Swaps in a nanobody against the major membrane immunogen

The target is the major membrane immunogen of Polynucleobacter: MNKYTILIMLFSTCLIAACSKSDNTKLSAEKSLELSKKCSDQSIIAFKQLGFKVGTTDFYENHYNNKLNKCFILIQSPIATASANKQLIDAFELKSYAYWEVRFDNKKLENAFQVCEITIPNEPKKLCKSADDFDKFVSAYMNE

The starting nanobody, numbered sequentially, is: EVQLVESGGGLVQAGGSLRLSCVASGITISNHWLAWYRQPPGNERDWVATISSRITFYADSVKGRFTVSRDNAKNTLYLQMNSLEPEDTATYYCWDFDTVIWGQGTLVTVSS

Here is the predicted structure of the unmutated complex.
């Protein structure tokens, strides 16, 4: 928006700027939808590549995180003879961000214990205290 | 004190129905992963049903006959068991995956 286009080119520039603003909003919405679709498509590939099968008790949710410009997959395995777990993974790089698990010792529920880890790439591993801590951590990635 | 307490077990005729309850105290179980397991006499513990935050799952042997549900206002997990068979005879346990606790169990005996 230049000052020396004030009379006629200001009118044209204002019209162009208004159209450009509308077009940029439309392009941003189209880009966001495209990224979400790419994330959804990649998430099924990642799910299978990690050894999970569609149509079992294992399932996932995916989310494109706009702040991080990353596609996340939250894989949930609620049924196991030896363990049940949740995993937050970057769907393209296949890098784990967090892991929560309940392990059974020799199928004895009285010996079950949990593992809860925050594993953000290029950061020191941290332990979380509970499934609630895990869920709070994951929420920042899956809802923003 | 954190506890899960099962109740509602008993003796029932084949084809009958029972509703098991698992009342939690000392914790809030809303949105927890909760499950029912059962241990038939002389056998290993078997998974029966799971309720995650949004979805329910069932073992093939109980699909269509059993329904897991929760009442968050009562802090209670339920197992509705219909069309009971002698093979359903077991001690039934509730399990909270989020806190890694389970109850004492409730005995269900299904007579032919």
């Amino acid at each position: 928006m230049n000052k020396y286009t004030i009379l006629i080119m200001l009118f044209s520039t204002c019209l162009i700027a208004a159209c450009s603003k509308s077009d940029n909003t439309k392009l941003s919405a189209e880009k966001s939808l495209e990224l979400s679709k790419k994330c959804s498509d990649q998430s099924i590939i990642a799910f299978k590549q990690l050894g999970f099968k569609v149509g079992t008790t294992d399932f996932y949710e995916n989310h494109y995180n706009n702040k991080l410009n990353k596609c996340f997959i939250l894989i949930q395995s609620p049924i196991a003879t030896a363990s049940a777990n949740k995993q937050l993974i970057d769907a393209f790089e296949l890098k784990s961000y967090a892991y929560w698990e309940v392990r059974f010792d020799n199928k004895k529920l009285e010996n079950a214990f949990q593992v809860c880890e925050i594993t953000i790439p290029n950061e020191p591993k941290k332990l979380c205290k509970s499934a609630d801590d895990f869920d709070k951590f994951v929420s920042a990635y899956m809802n923003e | 004190e954190v506890q899960l307490v099962e109740s509602g077990g008993g003796l029932v005729q084949a084809g009958g129905s029972l509703r098991l309850s698992c009342v939690a105290s000392g914790i809030t179980i809303s949105n927890h992963w909760l499950a029912w397991y059962r241990q038939p006499p002389g056998n290993e513990r078997d998974w029966v049903a799971t309720i995650s935050s949004r979805i329910t799952f069932y073992a093939d042997s109980v699909k269509g006959r059993f329904t897991v549900s929760r009442d968050n206002a009562k802090n209670t997990l339920y197992l509705q068991m219909n069309s009971l068979e002698p093979e359903d005879t077991a001690t039934y346990y509730c399990w909270d995956f989020d806190t890694v606790i389970w109850g004492q169990g409730t005995l269900v005996t299904v007579s032919s």

All structures and effects on binding are computed predictions, not measurements.

Q: Is the predicted effect of the binder swaps R54->K and D98->N on affinity positive, negative, or null?

A: Positive, and this becomes the baseline. Binder N98 still rests against target A131 but removes a negative charge near target D135. That relief may outweigh the salt bridge to target E61 lost at position 54, though the swaps are not tested separately.

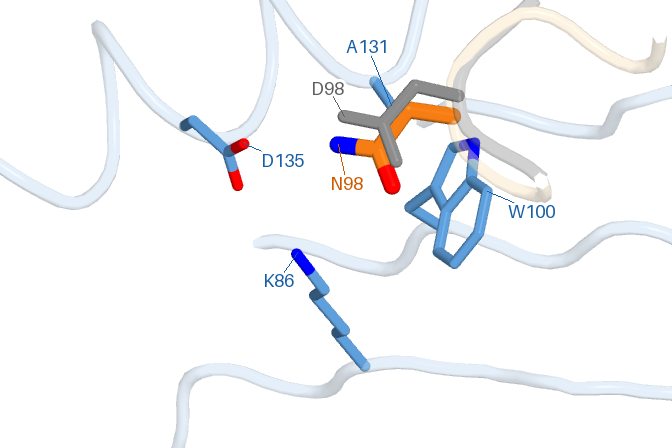
D98->N beside target A131 and D135, with the old side chain gray, the new orange and target residues blue. Dashes in these pictures mark polar contacts in a single prediction; some don't hold up in repeat predictions, and the text doesn't count them.

Q: Hypothetically, would H32->Y make this nanobody worse at binding or better?

A: Far worse, by prediction, so the baseline stays. Binder H32 only grazes target D132, yet with tyrosine the nanobody cannot be placed reliably. So light a contact does not explain the drop.

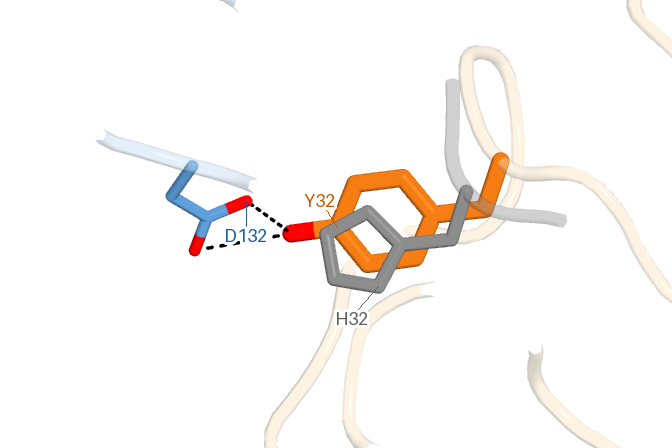
H32->Y near target D132.

Q: How does a binder with F97->M and V100->L compare with the baseline?

A: It probably outperforms it, and both swaps are kept. Binder M97 retains target F104 but leaves A84, while binder L100 holds target V102 and A112 and trades Q114 for F113. Binder W95 gains target V102 and F104, although binder W102 loses target E110. Flexible methionine and larger leucine may together fit this hydrophobic patch better.

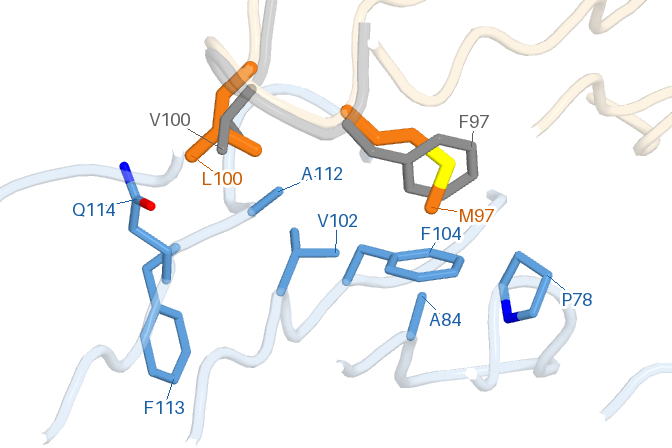
F97->M and V100->L among target V102, F104, A112 and F113.

Q: Does the variant with W33->Q and K54->I lose affinity?

A: Yes, a large loss is predicted, with no dependable binding arrangement, and the baseline stands. Binder W33 normally lies against target Q76 to P78, A84 to K86 and W100, and binder K54 now forms a salt bridge with target E61. Glutamine lacks the broad ring and isoleucine the charge, so either could be responsible.

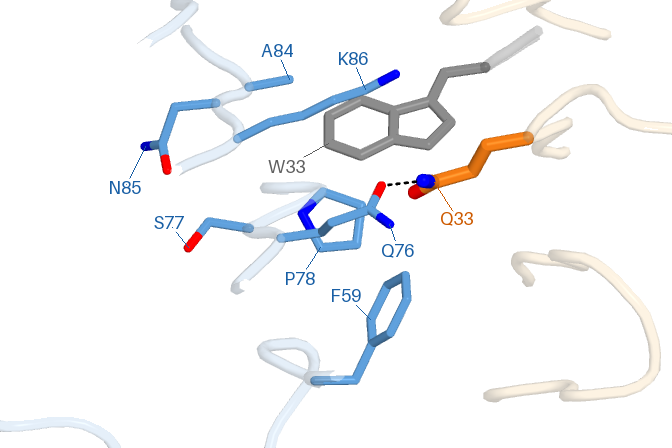
W33->Q beside target Q76, P78, N85 and K86.

Q: Is the modelled effect of S52->D and M97->V on affinity positive, negative, or null?

A: Negative, so neither is kept. Binder D52 still touches target F59 but loses P78, and binder V97 meets target V102 instead of F104. Binder F57 also loses target I79. A charge beside nonpolar rings and a shorter reach at 97 are both plausible costs.

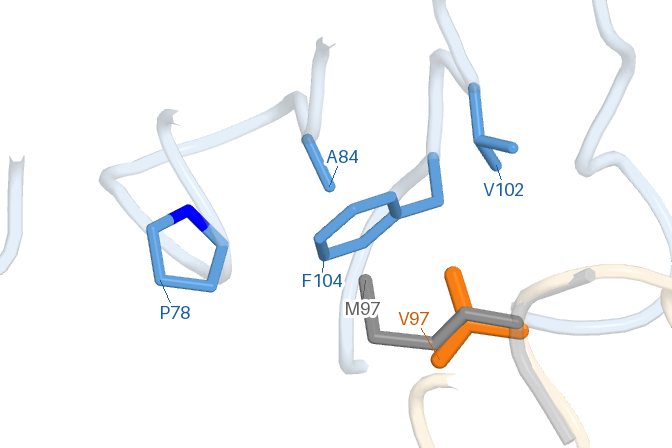
M97->V near target V102 and F104.

Q: Would K54->E with F57->M be expected to make binding worse or better?

A: Far worse, leaving the baseline unchanged. Binder E54 loses the salt bridge to target E61 and finds no stable partner, as repulsion between acids might cause. Binder M57 keeps target T57, F59 and P78 but loses I79. Elsewhere, binder Y37 loses its hydrogen bond to target N106.

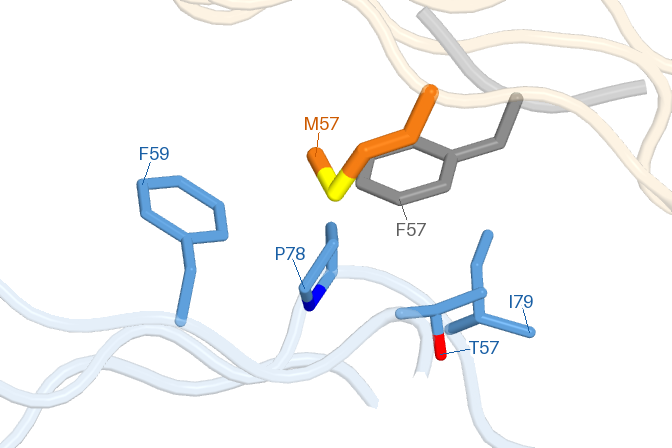
F57->M beside target T57, F59, P78 and I79.

Q: How does L100->P fare against the baseline?

A: It probably underperforms by a wide margin and is dropped. Proline keeps target V102 but exchanges A112 and F113 for Q114. The nanobody shifts, and its W33 comes away from target A84, N85 and W100. Proline's constrained backbone may reshape the CDR3 loop, spreading the disturbance across the interface.

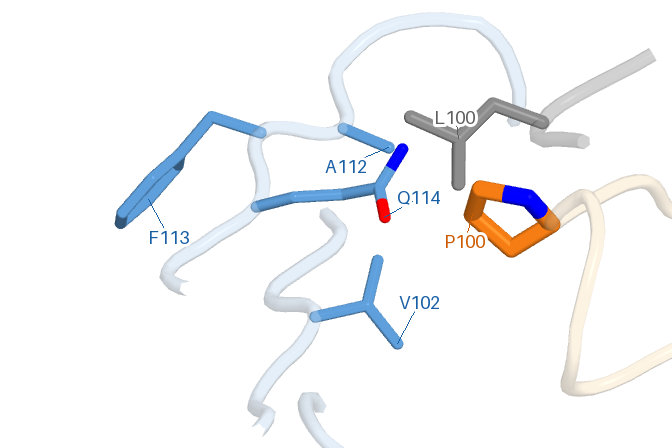
L100->P among target V102, A112, F113 and Q114.

Q: Does the variant with W33->Q and S52->R lose affinity?

A: Yes, predicted affinity falls sharply, and both swaps are discarded. No reliable complex emerges. Binder S52 sits against target F59 and P78, where arginine may be too bulky. Both rounds containing W33->Q end this way, which suggests the tryptophan's broad packing matters, without isolating it.

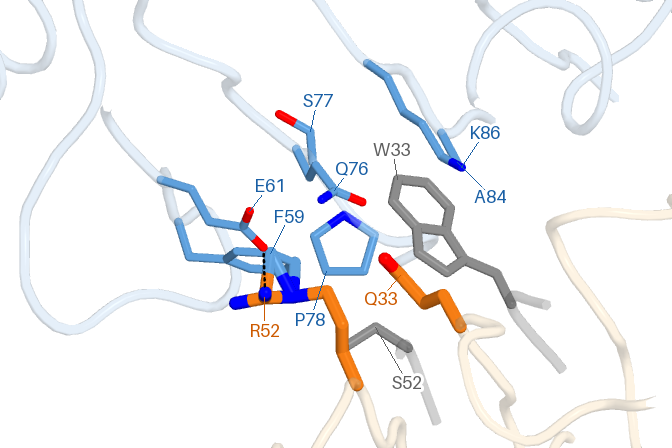
W33->Q and S52->R near target F59, Q76, P78 and K86.

Q: Is the computed effect of S52->T and F57->I on affinity positive, negative, or null?

A: Positive, giving a new baseline. Binder T52 keeps target P78, and binder I57 keeps target T57, P78 and I79. Both release target F59, which binder K54 now touches. Binder I55 gains target T57, while binder T50 loses target I79. The branched side chains may let the CDR2 loop settle more comfortably.

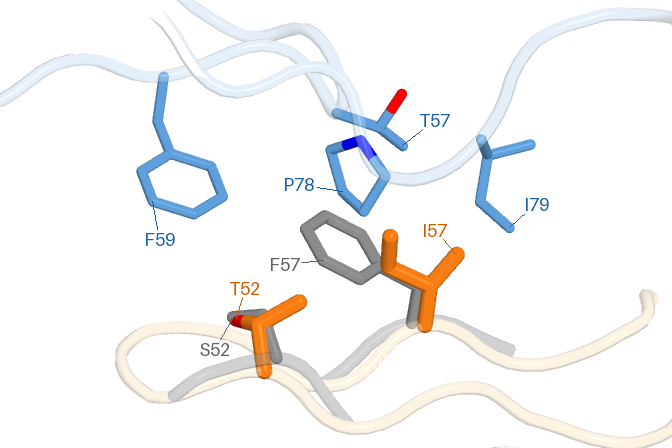
S52->T and F57->I beside target T57, F59, P78 and I79.

Q: Hypothetically, would N98->Y make binding worse or better?

A: Better, by prediction, and the swap joins the baseline. Tyrosine preserves asparagine's contact with target A131 and backbone hydrogen bond to target Q114. It adds packing against target K86, W100 and D135, plus hydrogen bonds to K86 and D135. Binder H32 also gains a hydrogen bond to target D132. A ring tipped with a hydroxyl seems to suit this partly aromatic, partly charged site.

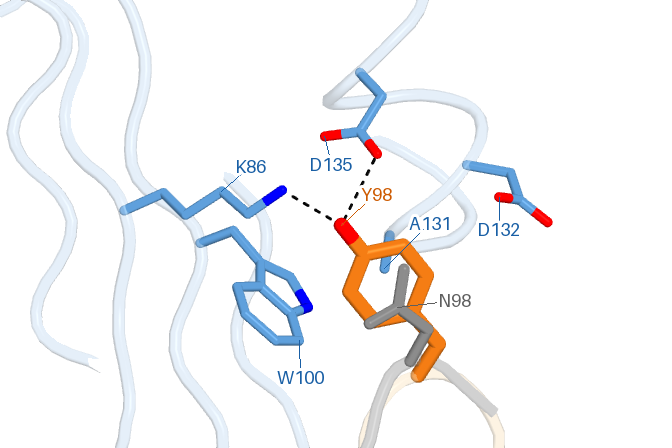
N98->Y among target K86, W100, A131 and D135.

Q: How does a binder with K54->A and Y98->V compare with the baseline?

A: It probably falls far short, so the baseline holds. Binder A54 touches target F59 but no longer E61. Binder V98 retains target A131 and the backbone bond but loses target K86, W100 and D135, and binder H32 loses its bond to target D132. Both replacements appear too short for their sites.

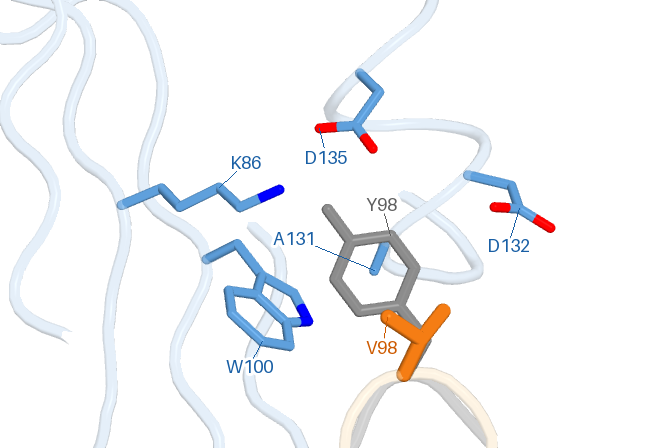
Y98->V near target K86, W100, A131 and D135.

Q: Does the variant with K54->R and L100->Y lose affinity?

A: Yes, a loss is predicted, and neither swap stays. Binder R54 leaves target E61 and hydrogen bonds to the backbone of target Y60. Binder Y100 hydrogen bonds to target Q114 but gives up A112 and F113, while binder Y98 loses its backbone bond to target Q114. The new polar contacts apparently do not repay those losses.

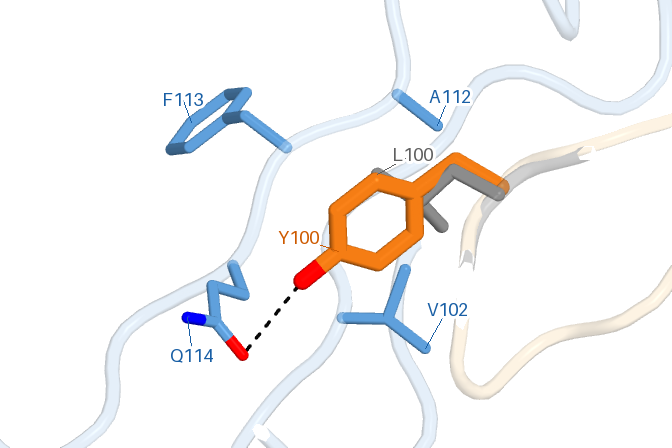
L100->Y beside target V102, A112, F113 and Q114.

Q: Is the predicted effect of I57->Y and M97->F on affinity positive, negative, or null?

A: Strongly negative, so the baseline remains. Binder Y57 trades target P78 for F59. Binder F97 keeps target F104 and adds A84, but binder W95 loses target V102 and F104, and binder K54 loses target F59. The larger rings may displace their neighbours.

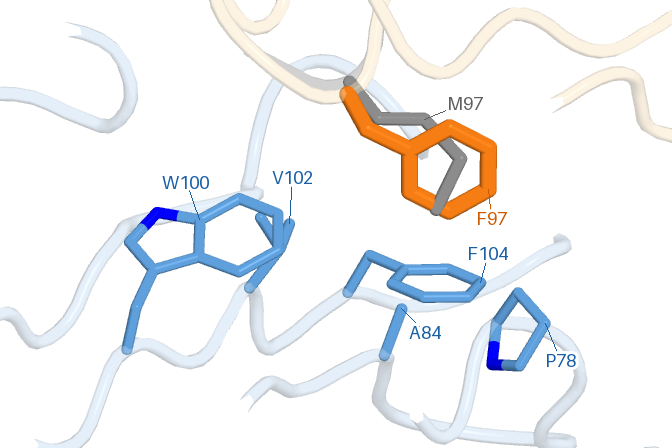
M97->F near target A84, V102 and F104.

Q: Would T50->Y with K54->I be expected to make binding worse or better?

A: Worse, and both are set aside. Binder Y50 keeps target I79 and also reaches F104, while binder I54 keeps target F59 but loses E61. Removing the positive charge near that acid may cost more than the added packing supplies, though tyrosine could itself be unfavorable.

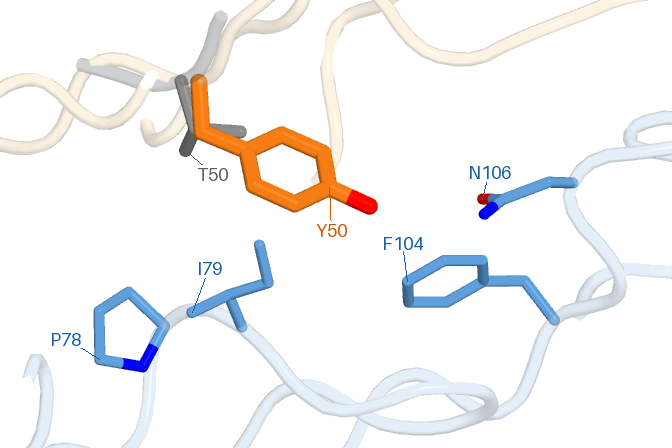
T50->Y beside target I79 and F104.

Q: How do Y98->N and L100->V together fare against the baseline?

A: They probably underperform and are not retained. Binder N98 loses tyrosine's contacts with target K86, W100 and D135, consistent with the earlier round comparing those residues alone. Binder V100 loses target V102 and F113. A new contact between binder R45 and target L109 apparently cannot compensate.

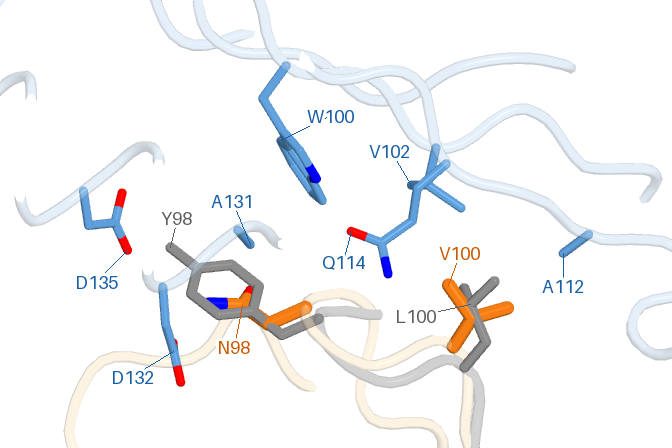
Y98->N and L100->V among target W100, V102, Q114 and D135.

Q: Does the variant with K54->T and Y98->W lose affinity?

A: Yes, modelled affinity drops, and the baseline stays. Binder W98 lies against target W100, C116, S130, A131 and F134 but lacks tyrosine's hydrogen bonds to target K86 and D135. Binder T54 loses target E61, and binder W47 and I57 lose target I79. Wider packing may be a poor substitute for those interactions.

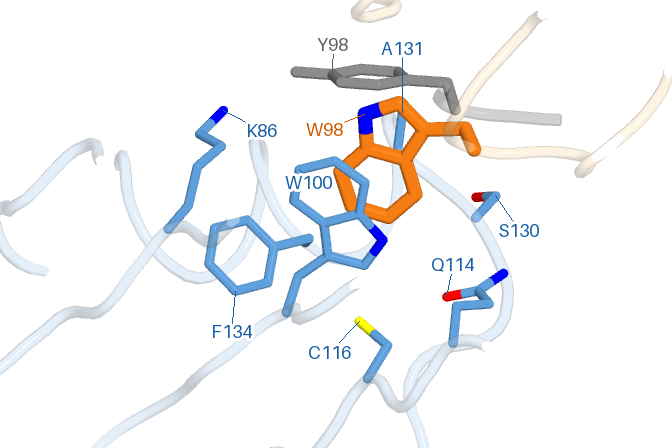
Y98->W near target K86, W100, C116 and F134.

The best design carries S52->T, R54->K, F57->I, F97->M, D98->Y and V100->L, and is predicted to bind far better than the start: EVQLVESGGGLVQAGGSLRLSCVASGITISNHWLAWYRQPPGNERDWVATITSKITIYADSVKGRFTVSRDNAKNTLYLQMNSLEPEDTATYYCWDMYTLIWGQGTLVTVSS

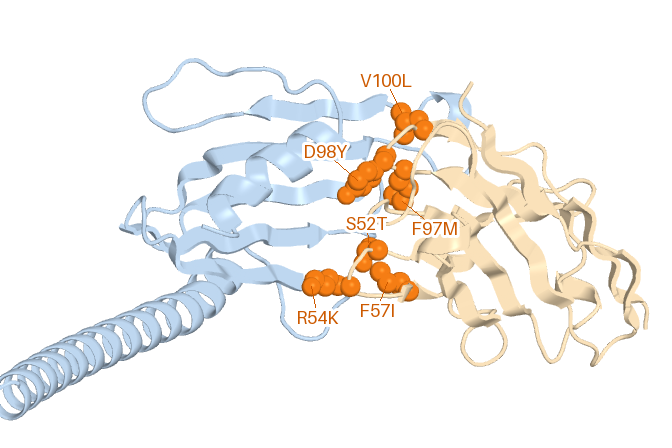
The final complex, with the target pale blue, the binder pale orange and side chains that differ from the start as orange spheres.

The predictions favor a binder with tryptophan at 33, spread across the target surface around P78, N85 and W100, and tyrosine at 98, hydrogen bonding to target K86 and D135. The target's hydrophobic patch of V102, F104, A112 and F113 suits binder W95, M97 and L100. Compact binder T52 and I57 suit the region around target P78, and lysine at binder 54 suits target F59 and E61, although the preferences at 33, 52, 54, 57 and 97 rest on paired swaps.

The predictions argue most directly against tyrosine at binder 32 and proline at 100. More tentatively, they disfavor acids at binder 52, 54 and 98, losing the ring at 33 or the lysine at 54, and aromatic rings at 57, 97 and 100 that gain contacts at their neighbours' expense.